# Substitutions at an antibody interface with a DUF4160 protein

The target is a DUF4160 domain-containing protein from Rhodobacterales, and the binder is an antibody Fv.

Target sequence: MPVLVRLQYCVIAMYSNDHNPPHFHILGFDGREAEMRLANLEVAKGNVDRRAIKEAVAWAEPRLDKLKETWNDLQS

Starting Fv: VH: QVQLVQSGAEVKKPGSSVKVSCKASGDSFSKYLYSWVRQAPGQGLEWMGGIILKRGEINYAPKFQDTVTITADKSTNTVYMEMRSLRSEDTAVYYCASNGQDEGSRSALGPWGQGTLVTVSS VL: QSALTQPASVSGSPGQSITISCTGTSSNIGDSDSVSWYQQHPGKAPKLMIFDVSDRPSGVSNRFSGSKSGNTASLTISGLQVEDEADYYCSSLSIDVQGFVFGGGTKLTVL

This is the structural model for those sequences.
Amino acid sequence: MPVLVRLQYCVIAMYSNDHNPPHFHILGFDGREAEMRLANLEVAKGNVDRRAIKEAVAWAEPRLDKLKETWNDLQS
Amino acid sequence: QVQLVQSGAEVKKPGSSVKVSCKASGDSFSKYLYSWVRQAPGQGLEWMGGIILKRGEINYAPKFQDTVTITADKSTNTVYMEMRSLRSEDTAVYYCASNGQDEGSRSALGPWGQGTLVTVSS
Amino acid sequence: QSALTQPASVSGSPGQSITISCTGTSSNIGDSDSVSWYQQHPGKAPKLMIFDVSDRPSGVSNRFSGSKSGNTASLTISGLQVEDEADYYCSSLSIDVQGFVFGGGTKLTVL
């Protein structure tokens, strides 16, 4: 199960054997998706509602070290 | 680039069920959200629920959660809406809509199917 | 009972501009970039006219424009034509249903 958390505007997911650079996926409830880079918390690919982006950044920012560990574990 | 064609009109008795189909043509059936929206005679649009196949995700508006089931058949590119325990106030036109009209418009509903009239009367 | 409030009707003359309002809350309009507008002629399916507050799909006339201020989104139709006579609905992505909500609709009459 690749889901890390269910938020109000999106679901955050991270996958094994995914492409670099390190990122997580923002899954919007309208079916749109975006990839957000761990290095700078910016969208690298796709788009979702800006409320989902804002929520994802707020959730991820205090957890960045843990997220980088999770990425490394999933790609090993 | 997606076209949606719905099944024909139905007349049902109270207490029965109806299953409306929505066949998608064009590319990337599994990519899009497929929503069901109803419109009672003389009334506005009401979102019922939607399905995203590639995630296996289905969301229902609370009003419909107990009586509506949304399913899909990937082999036929068809989405279904089944409504159970029909009442006369469920008489409406039922539309399917995707979010695949334009690449940039995935935040919205379009294209729409032609609509399916379901009449519930005794 | 609609989550988004629209006037029941508006009217205008050919060639004029009219605006249809759609008022919600900060959570469904004010902070949203996913507001859309639909045109529906009698007996027809809705047609997407505006998405993402102000963007037009391919094939929609630039006489249709969208905007938002505070908790109110607006659809403006310039150079009004008889063919614009229809019902218009606003919509937003809503966390309350994890899906879409619609306004109650506005009947546009072209006099």

The site centres on the F29–D30 loop and its flanking strands, which carry L27, G31, R32 and E33. It extends to R6, Q8 and Y9, and to a charged patch formed by D49 and the helical residues R50 and R51.

Binder residues carry H: or L: for the heavy or light chain, target residues have no prefix, and numbering is sequential along each chain. All structures and binding effects described here come from computation rather than experiment.

## 1. L:D31Q and L:S34T

In CDR-L1, L:D31 rests against R51 and hydrogen-bonds to R50 through its backbone, while L:S34 bonds to R32 and D49. Substituting glutamine and threonine leaves predicted binding essentially unchanged, so the starting Fv remains the current lead. L:Q31 preserves the aspartate's contacts, suggesting that its charge is dispensable, and L:T34 exchanges R32 for R51 as a partner.

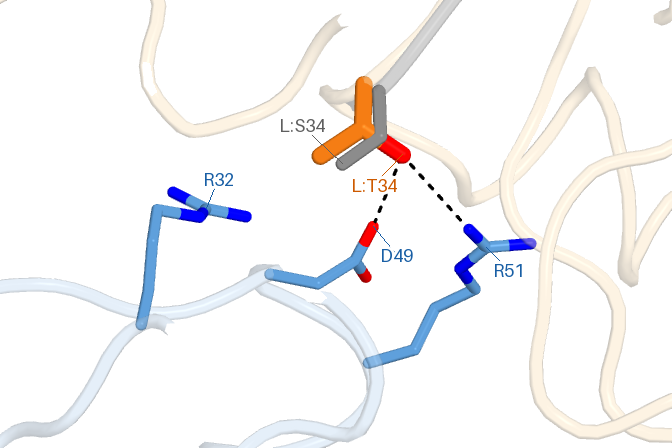
L:S34T near R32, D49 and R51, with the old side chain gray, the new one orange and target residues blue. The close-ups each come from a single predicted structure, whose polar contacts are dashed; the text counts only contacts that most of the models share.

## 2. L:D33E and L:L93A

L:D33 lies against D49 and R50 and bonds to the R50 backbone. In CDR-L3, L:L93 contacts D30, and its backbone bonds to R51. With glutamate and alanine here, predicted binding is much weaker. No reliable binding geometry emerges, so contacts cannot show whether the longer acid or the shortened hydrophobe is responsible.

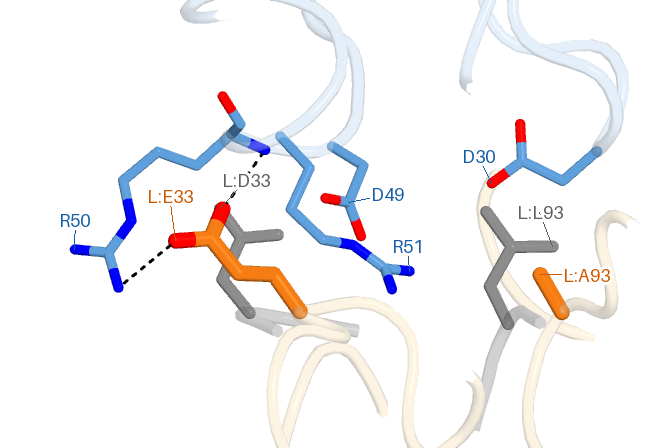
L:D33E and L:L93A with D30, D49, R50 and R51.

## 3. L:L93Y and L:F100L

This design replaces two CDR-L3 residues beside D30: L:L93, which packs against it, and L:F100, which only grazes it. The pair is expected to reduce affinity. L:Y93 leans on Y9 and F29 instead, L:L100 makes no lasting contact, and H:N99 loses its bond to the D30 backbone. Disengagement from D30 is a plausible cause.

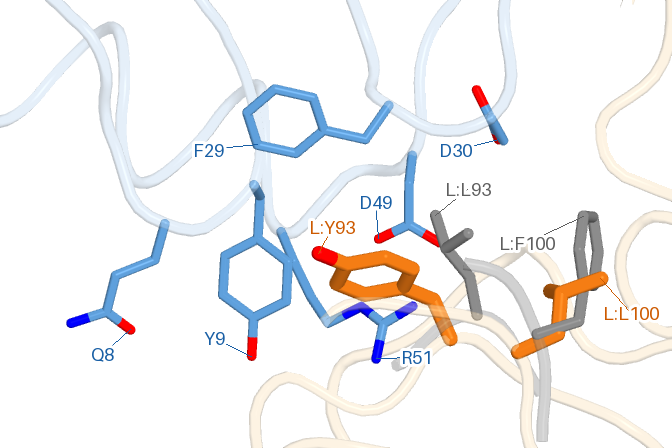
L:L93Y and L:F100L among Q8, Y9, F29, D30, D49 and R51.

## 4. H:S107D and L:I95V

H:S107 in CDR-H3 touches R32, and L:I95 in CDR-L3 covers Q8 and Y9. Changing them to aspartate and valine is predicted to weaken binding. H:D107 forms a salt bridge with R32 and L:V95 keeps the same partners, but H:R55 lets go of G31. The new ion pair may not repay that loss and the cost of desolvating an acid.

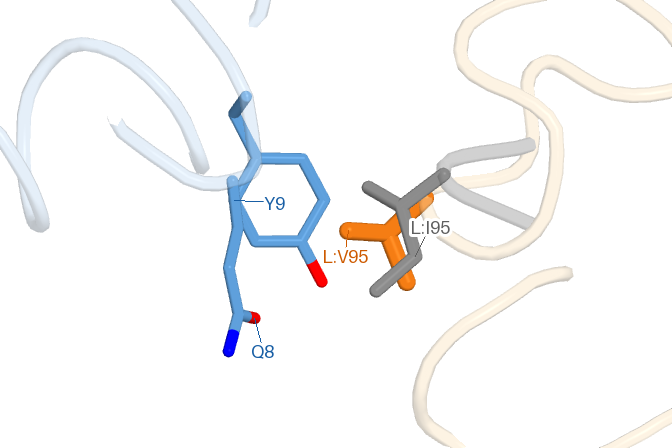
L:I95V beside Q8 and Y9.

## 5. L:D31A and L:S34G

Both substitutions trim CDR-L1, where L:D31 meets R50 and R51 and L:S34 bonds to R32 and D49. The design is expected to be a weaker binder. L:A31 now touches Y9, and L:G34 reaches D49 through its backbone. Although L:D33 gains a salt bridge, L:S27, L:G30 and L:S32 lose hydrogen bonds to R50 or R51, suggesting a less favorably seated loop.

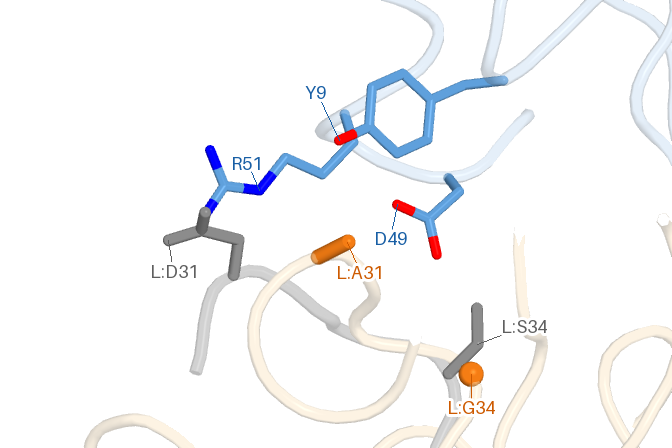
L:D31A and L:S34G near Y9, D49 and R51, with the old binder overlaid on the new pose.

## 6. H:S105N and L:I95P

H:S105 in CDR-H3 has no persistent target contact, whereas L:I95 sits against Q8 and Y9. Asparagine and proline are predicted to strengthen binding, and this design becomes the current lead. L:P95 retains the packing, H:N105 brushes G31 and R32, and H:S107 gains a hydrogen bond to D30. Proline may stiffen CDR-L3 in a suitable shape, although the two contributions cannot be separated.

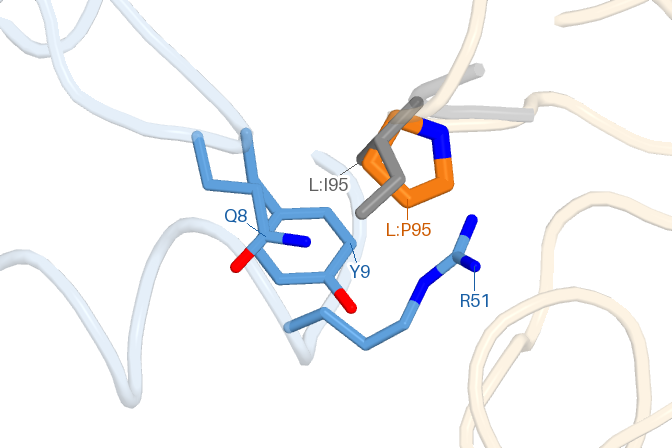
L:I95P with Q8, Y9 and R51.

## 7. H:S107I and L:G30L

Hydrophobic residues replace H:S107, which bonds to D30, and L:G30, whose backbone bonds to R50. Affinity is expected to fall sharply. L:L30 keeps its backbone bond, but H:I107 presses on D30 and R32 without a hydroxyl, and L:S34 releases R32. Covering charged groups with a nonpolar side chain may be costly, despite a new salt bridge from L:D52 to R32.

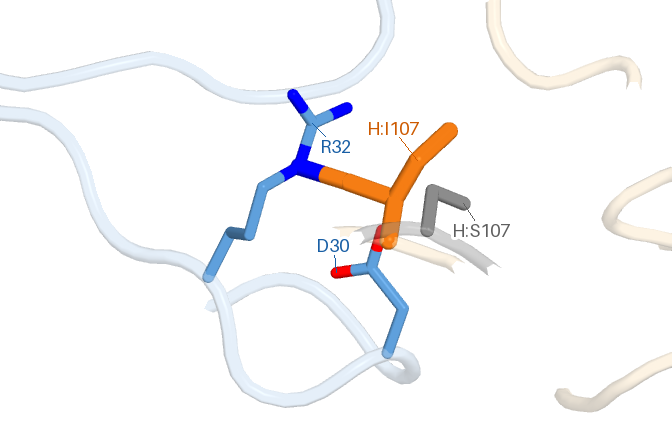
H:S107I beside D30 and R32.

## 8. H:L53P and L:S34R

H:L53 in CDR-H2 makes no sustained contact, while L:S34 bonds to R32 and D49. With proline and arginine, predicted binding is stronger, and both enter the current lead. L:R34 forms a salt bridge with D30, bonds to N47 and lies along V48 and D49, though it approaches the like-charged R32 and H:S107 leaves D30. The gain could reflect arginine's reach or proline's shaping of CDR-H2, as H:P53 stays clear of the target.

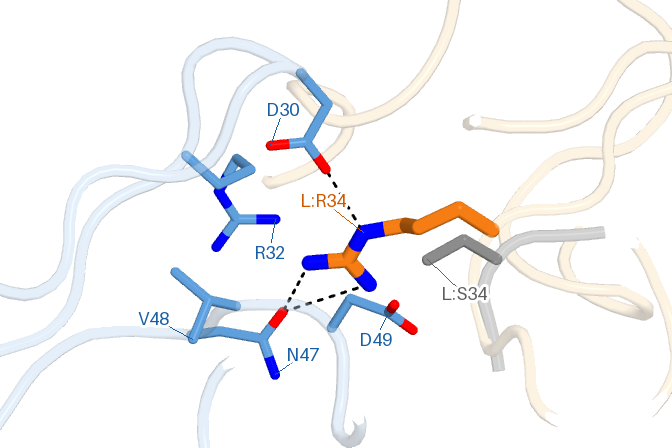
L:S34R among D30, R32, N47, V48 and D49.

## 9. H:R55K and H:N99R

H:R55 in CDR-H2 lies across L27, G31 and E33, pairs with the E33 charge and bonds to the G28 and R32 backbones. H:N99 in CDR-H3 bonds to the D30 backbone. Lysine and arginine here are expected to hurt greatly, and the complex cannot be modelled with confidence. Lysine's narrower bonding capacity or crowding by H:R99 could be responsible.

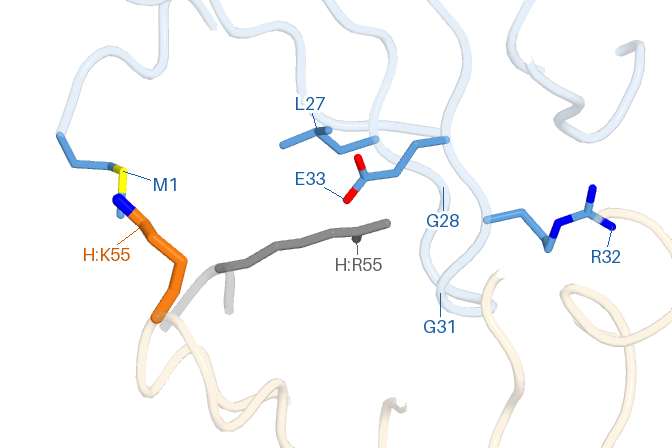
H:R55K overlaid on the earlier design's pose, near L27, G28, G31, R32 and E33.

## 10. H:R55I and L:D33A

These substitutions remove charges from both chains: H:R55 pairs with E33, and L:D33 with R50. Predicted binding is far weaker. The Fv has no dependable placement, so the explanation is tentative, but neither new side chain can supply the original salt bridges or hydrogen bonds.

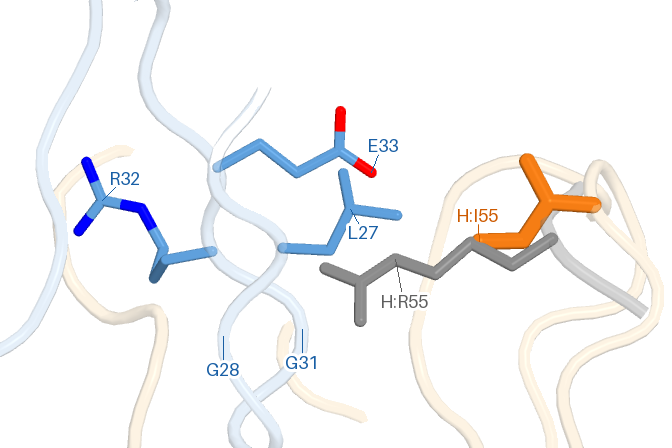
H:R55I superimposed on the earlier design's pose, with L27, G28, G31, R32 and E33.

## 11. H:S28N and H:R55Y

H:S28 in CDR-H1 lacks a stable contact, while H:R55 engages E33 and the nearby backbone. Introducing asparagine and tyrosine is predicted to weaken binding. H:N28 stays free, and H:Y55 packs against M1, Y15, L27 and E33, hydrogen-bonding to the last. In this background, the ring may not compensate for arginine's salt bridge and backbone bonds.

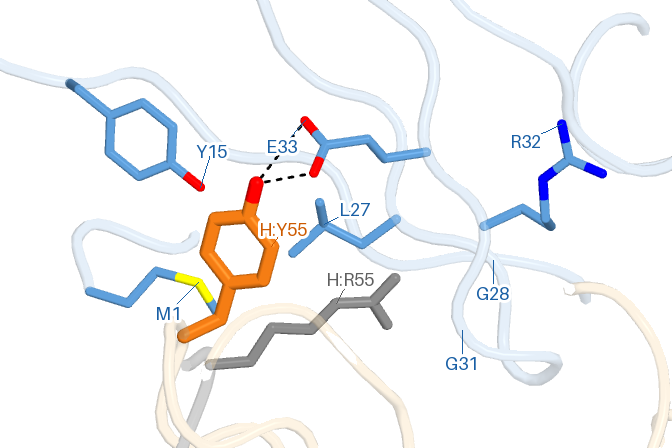
H:R55Y with M1, Y15, L27 and E33.

## 12. H:R55Y and L:P95I

Tyrosine again replaces the arginine facing E33, while L:P95, against Q8 and Y9, reverts to isoleucine. This design is expected to be a much weaker binder. H:Y55 touches L27 and bonds to E33, and L:I95 keeps proline's partners. The steeper decline than in design 11 suggests a conformational benefit from proline, although the designs also differ at H:28.

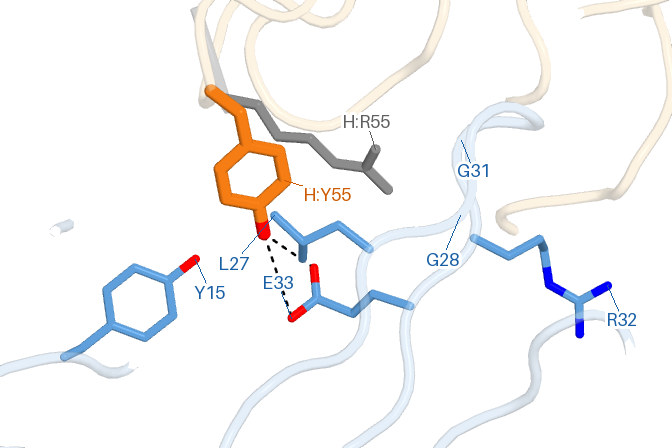
H:R55Y near Y15, L27, G28, G31, R32 and E33.

## 13. L:L93G and L:P95L

Within CDR-L3, L:L93 contacts F29, D30 and R51, and L:P95 contacts Q8 and Y9. Glycine and leucine are expected to reduce affinity substantially. L:G93 disengages, L:L95 only skims Q8, and the Fv shifts, losing heavy-chain contacts with R6, D30 and R32. Removing both bulk and rigidity probably loosens a loop that helps orient the binder.

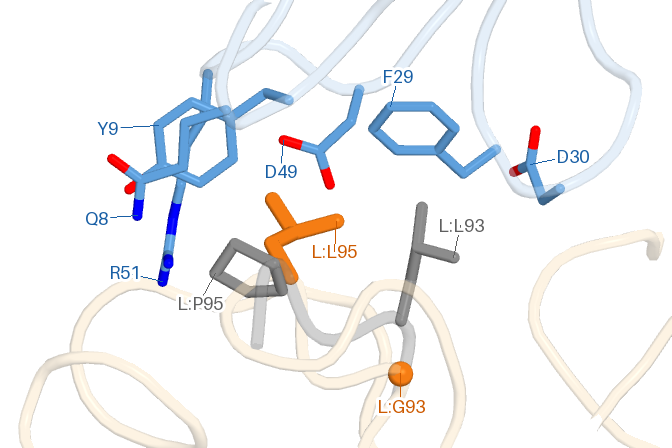
L:P95L and L:L93G with Q8, Y9, F29, D30, D49 and R51.

## 14. H:R55Y and L:R34S

Two arginines are replaced: H:R55, paired with E33, and L:R34, paired with D30 but close to R32. The combination is expected to enhance affinity and becomes the current lead. H:Y55 packs against Y15, L27 and E33 and bonds to E33, while L:S34 again bonds to R32. H:L33 and H:I52 settle against G31, and H:E57 pairs with R6.

Designs 11 and 12 also carry this tyrosine and the R6 salt bridge, but retain L:R34. Relief of repulsion near R32 may therefore matter, or the tyrosine may fit better alongside serine.

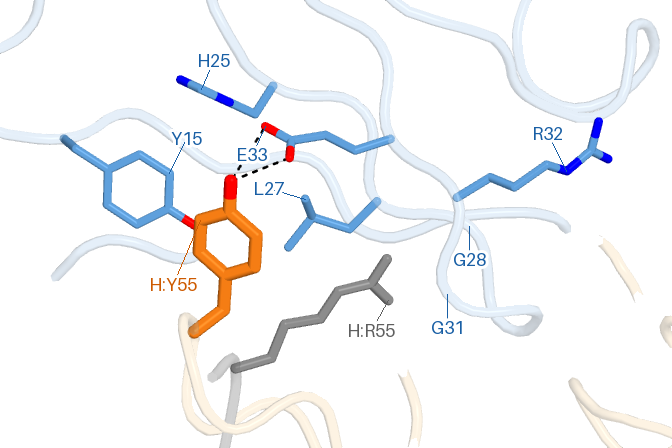
H:R55Y among Y15, H25, L27, G31, R32 and E33.

## 15. H:N99T and L:S32Y

H:N99 bonds to the D30 backbone, and L:S32 in CDR-L1 lightly touches R51. With threonine and tyrosine, predicted binding is much weaker, and neither is retained. H:T99 preserves the bond and L:Y32 meets Y9 and D49, but heavy-chain packing on F29, G31 and R32 is reduced. The bulky ring may gain its contacts at the heavy chain's expense, though threonine could also contribute.

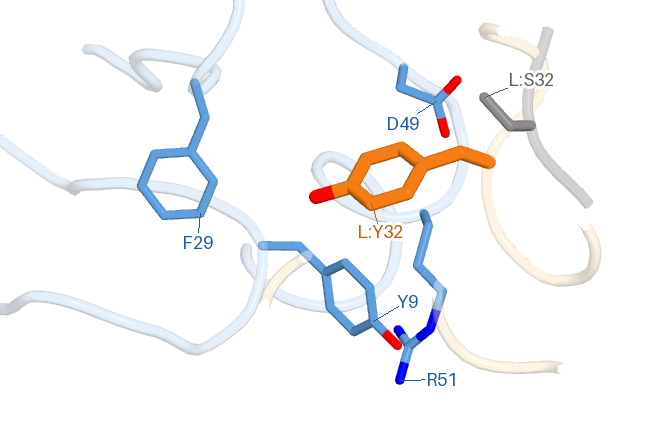
L:S32Y near Y9, F29, D49 and R51.

## What the predictions favor

Design 14 is the best overall, with predicted binding far stronger than at the start and a confidently modelled interface. It carries H:L53P, H:R55Y, H:S105N and L:I95P.

Final Fv: VH: QVQLVQSGAEVKKPGSSVKVSCKASGDSFSKYLYSWVRQAPGQGLEWMGGIIPKYGEINYAPKFQDTVTITADKSTNTVYMEMRSLRSEDTAVYYCASNGQDEGNRSALGPWGQGTLVTVSS VL: QSALTQPASVSGSPGQSITISCTGTSSNIGDSDSVSWYQQHPGKAPKLMIFDVSDRPSGVSNRFSGSKSGNTASLTISGLQVEDEADYYCSSLSPDVQGFVFGGGTKLTVL

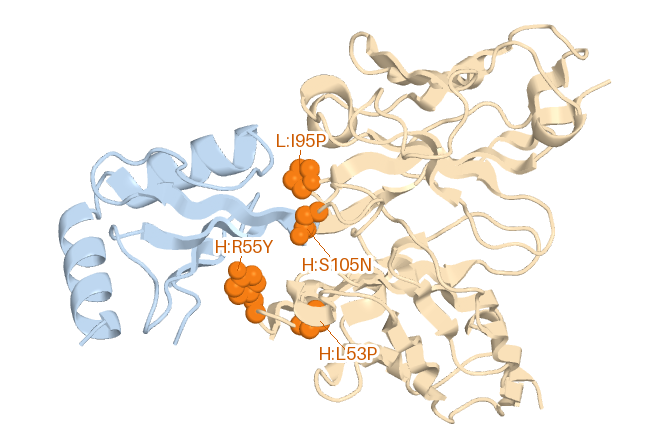
The final complex, with the target pale blue, the binder pale orange and side chains that differ from the start as orange spheres.

The predictions favor a binder that encloses F29, D30 and G31 with both chains. H:L33, H:I52, L:L93 and L:F100 supply hydrophobic packing, H:N59 and L:Q98 flank F29, and the small polar H:N99 and H:S107 hydrogen-bond to D30. Around this centre, the acids H:E57 and L:D33 meet R6 and R50, the CDR-L1 backbone holds R50 and R51, and proline at L:95 suits Q8 and Y9. Tyrosine at H:55 covers Y15 and L27 while bonding to E33, but is favored only in the design with serine at L:34.

Because substitutions come in pairs, preferences at single positions remain inferences. On that basis, the predictions argue against replacing leucine at L:93, trimming L:31 and L:34 together, adding bulk at L:30 or L:32, placing aspartate or isoleucine at H:107, and using lysine or isoleucine at H:55.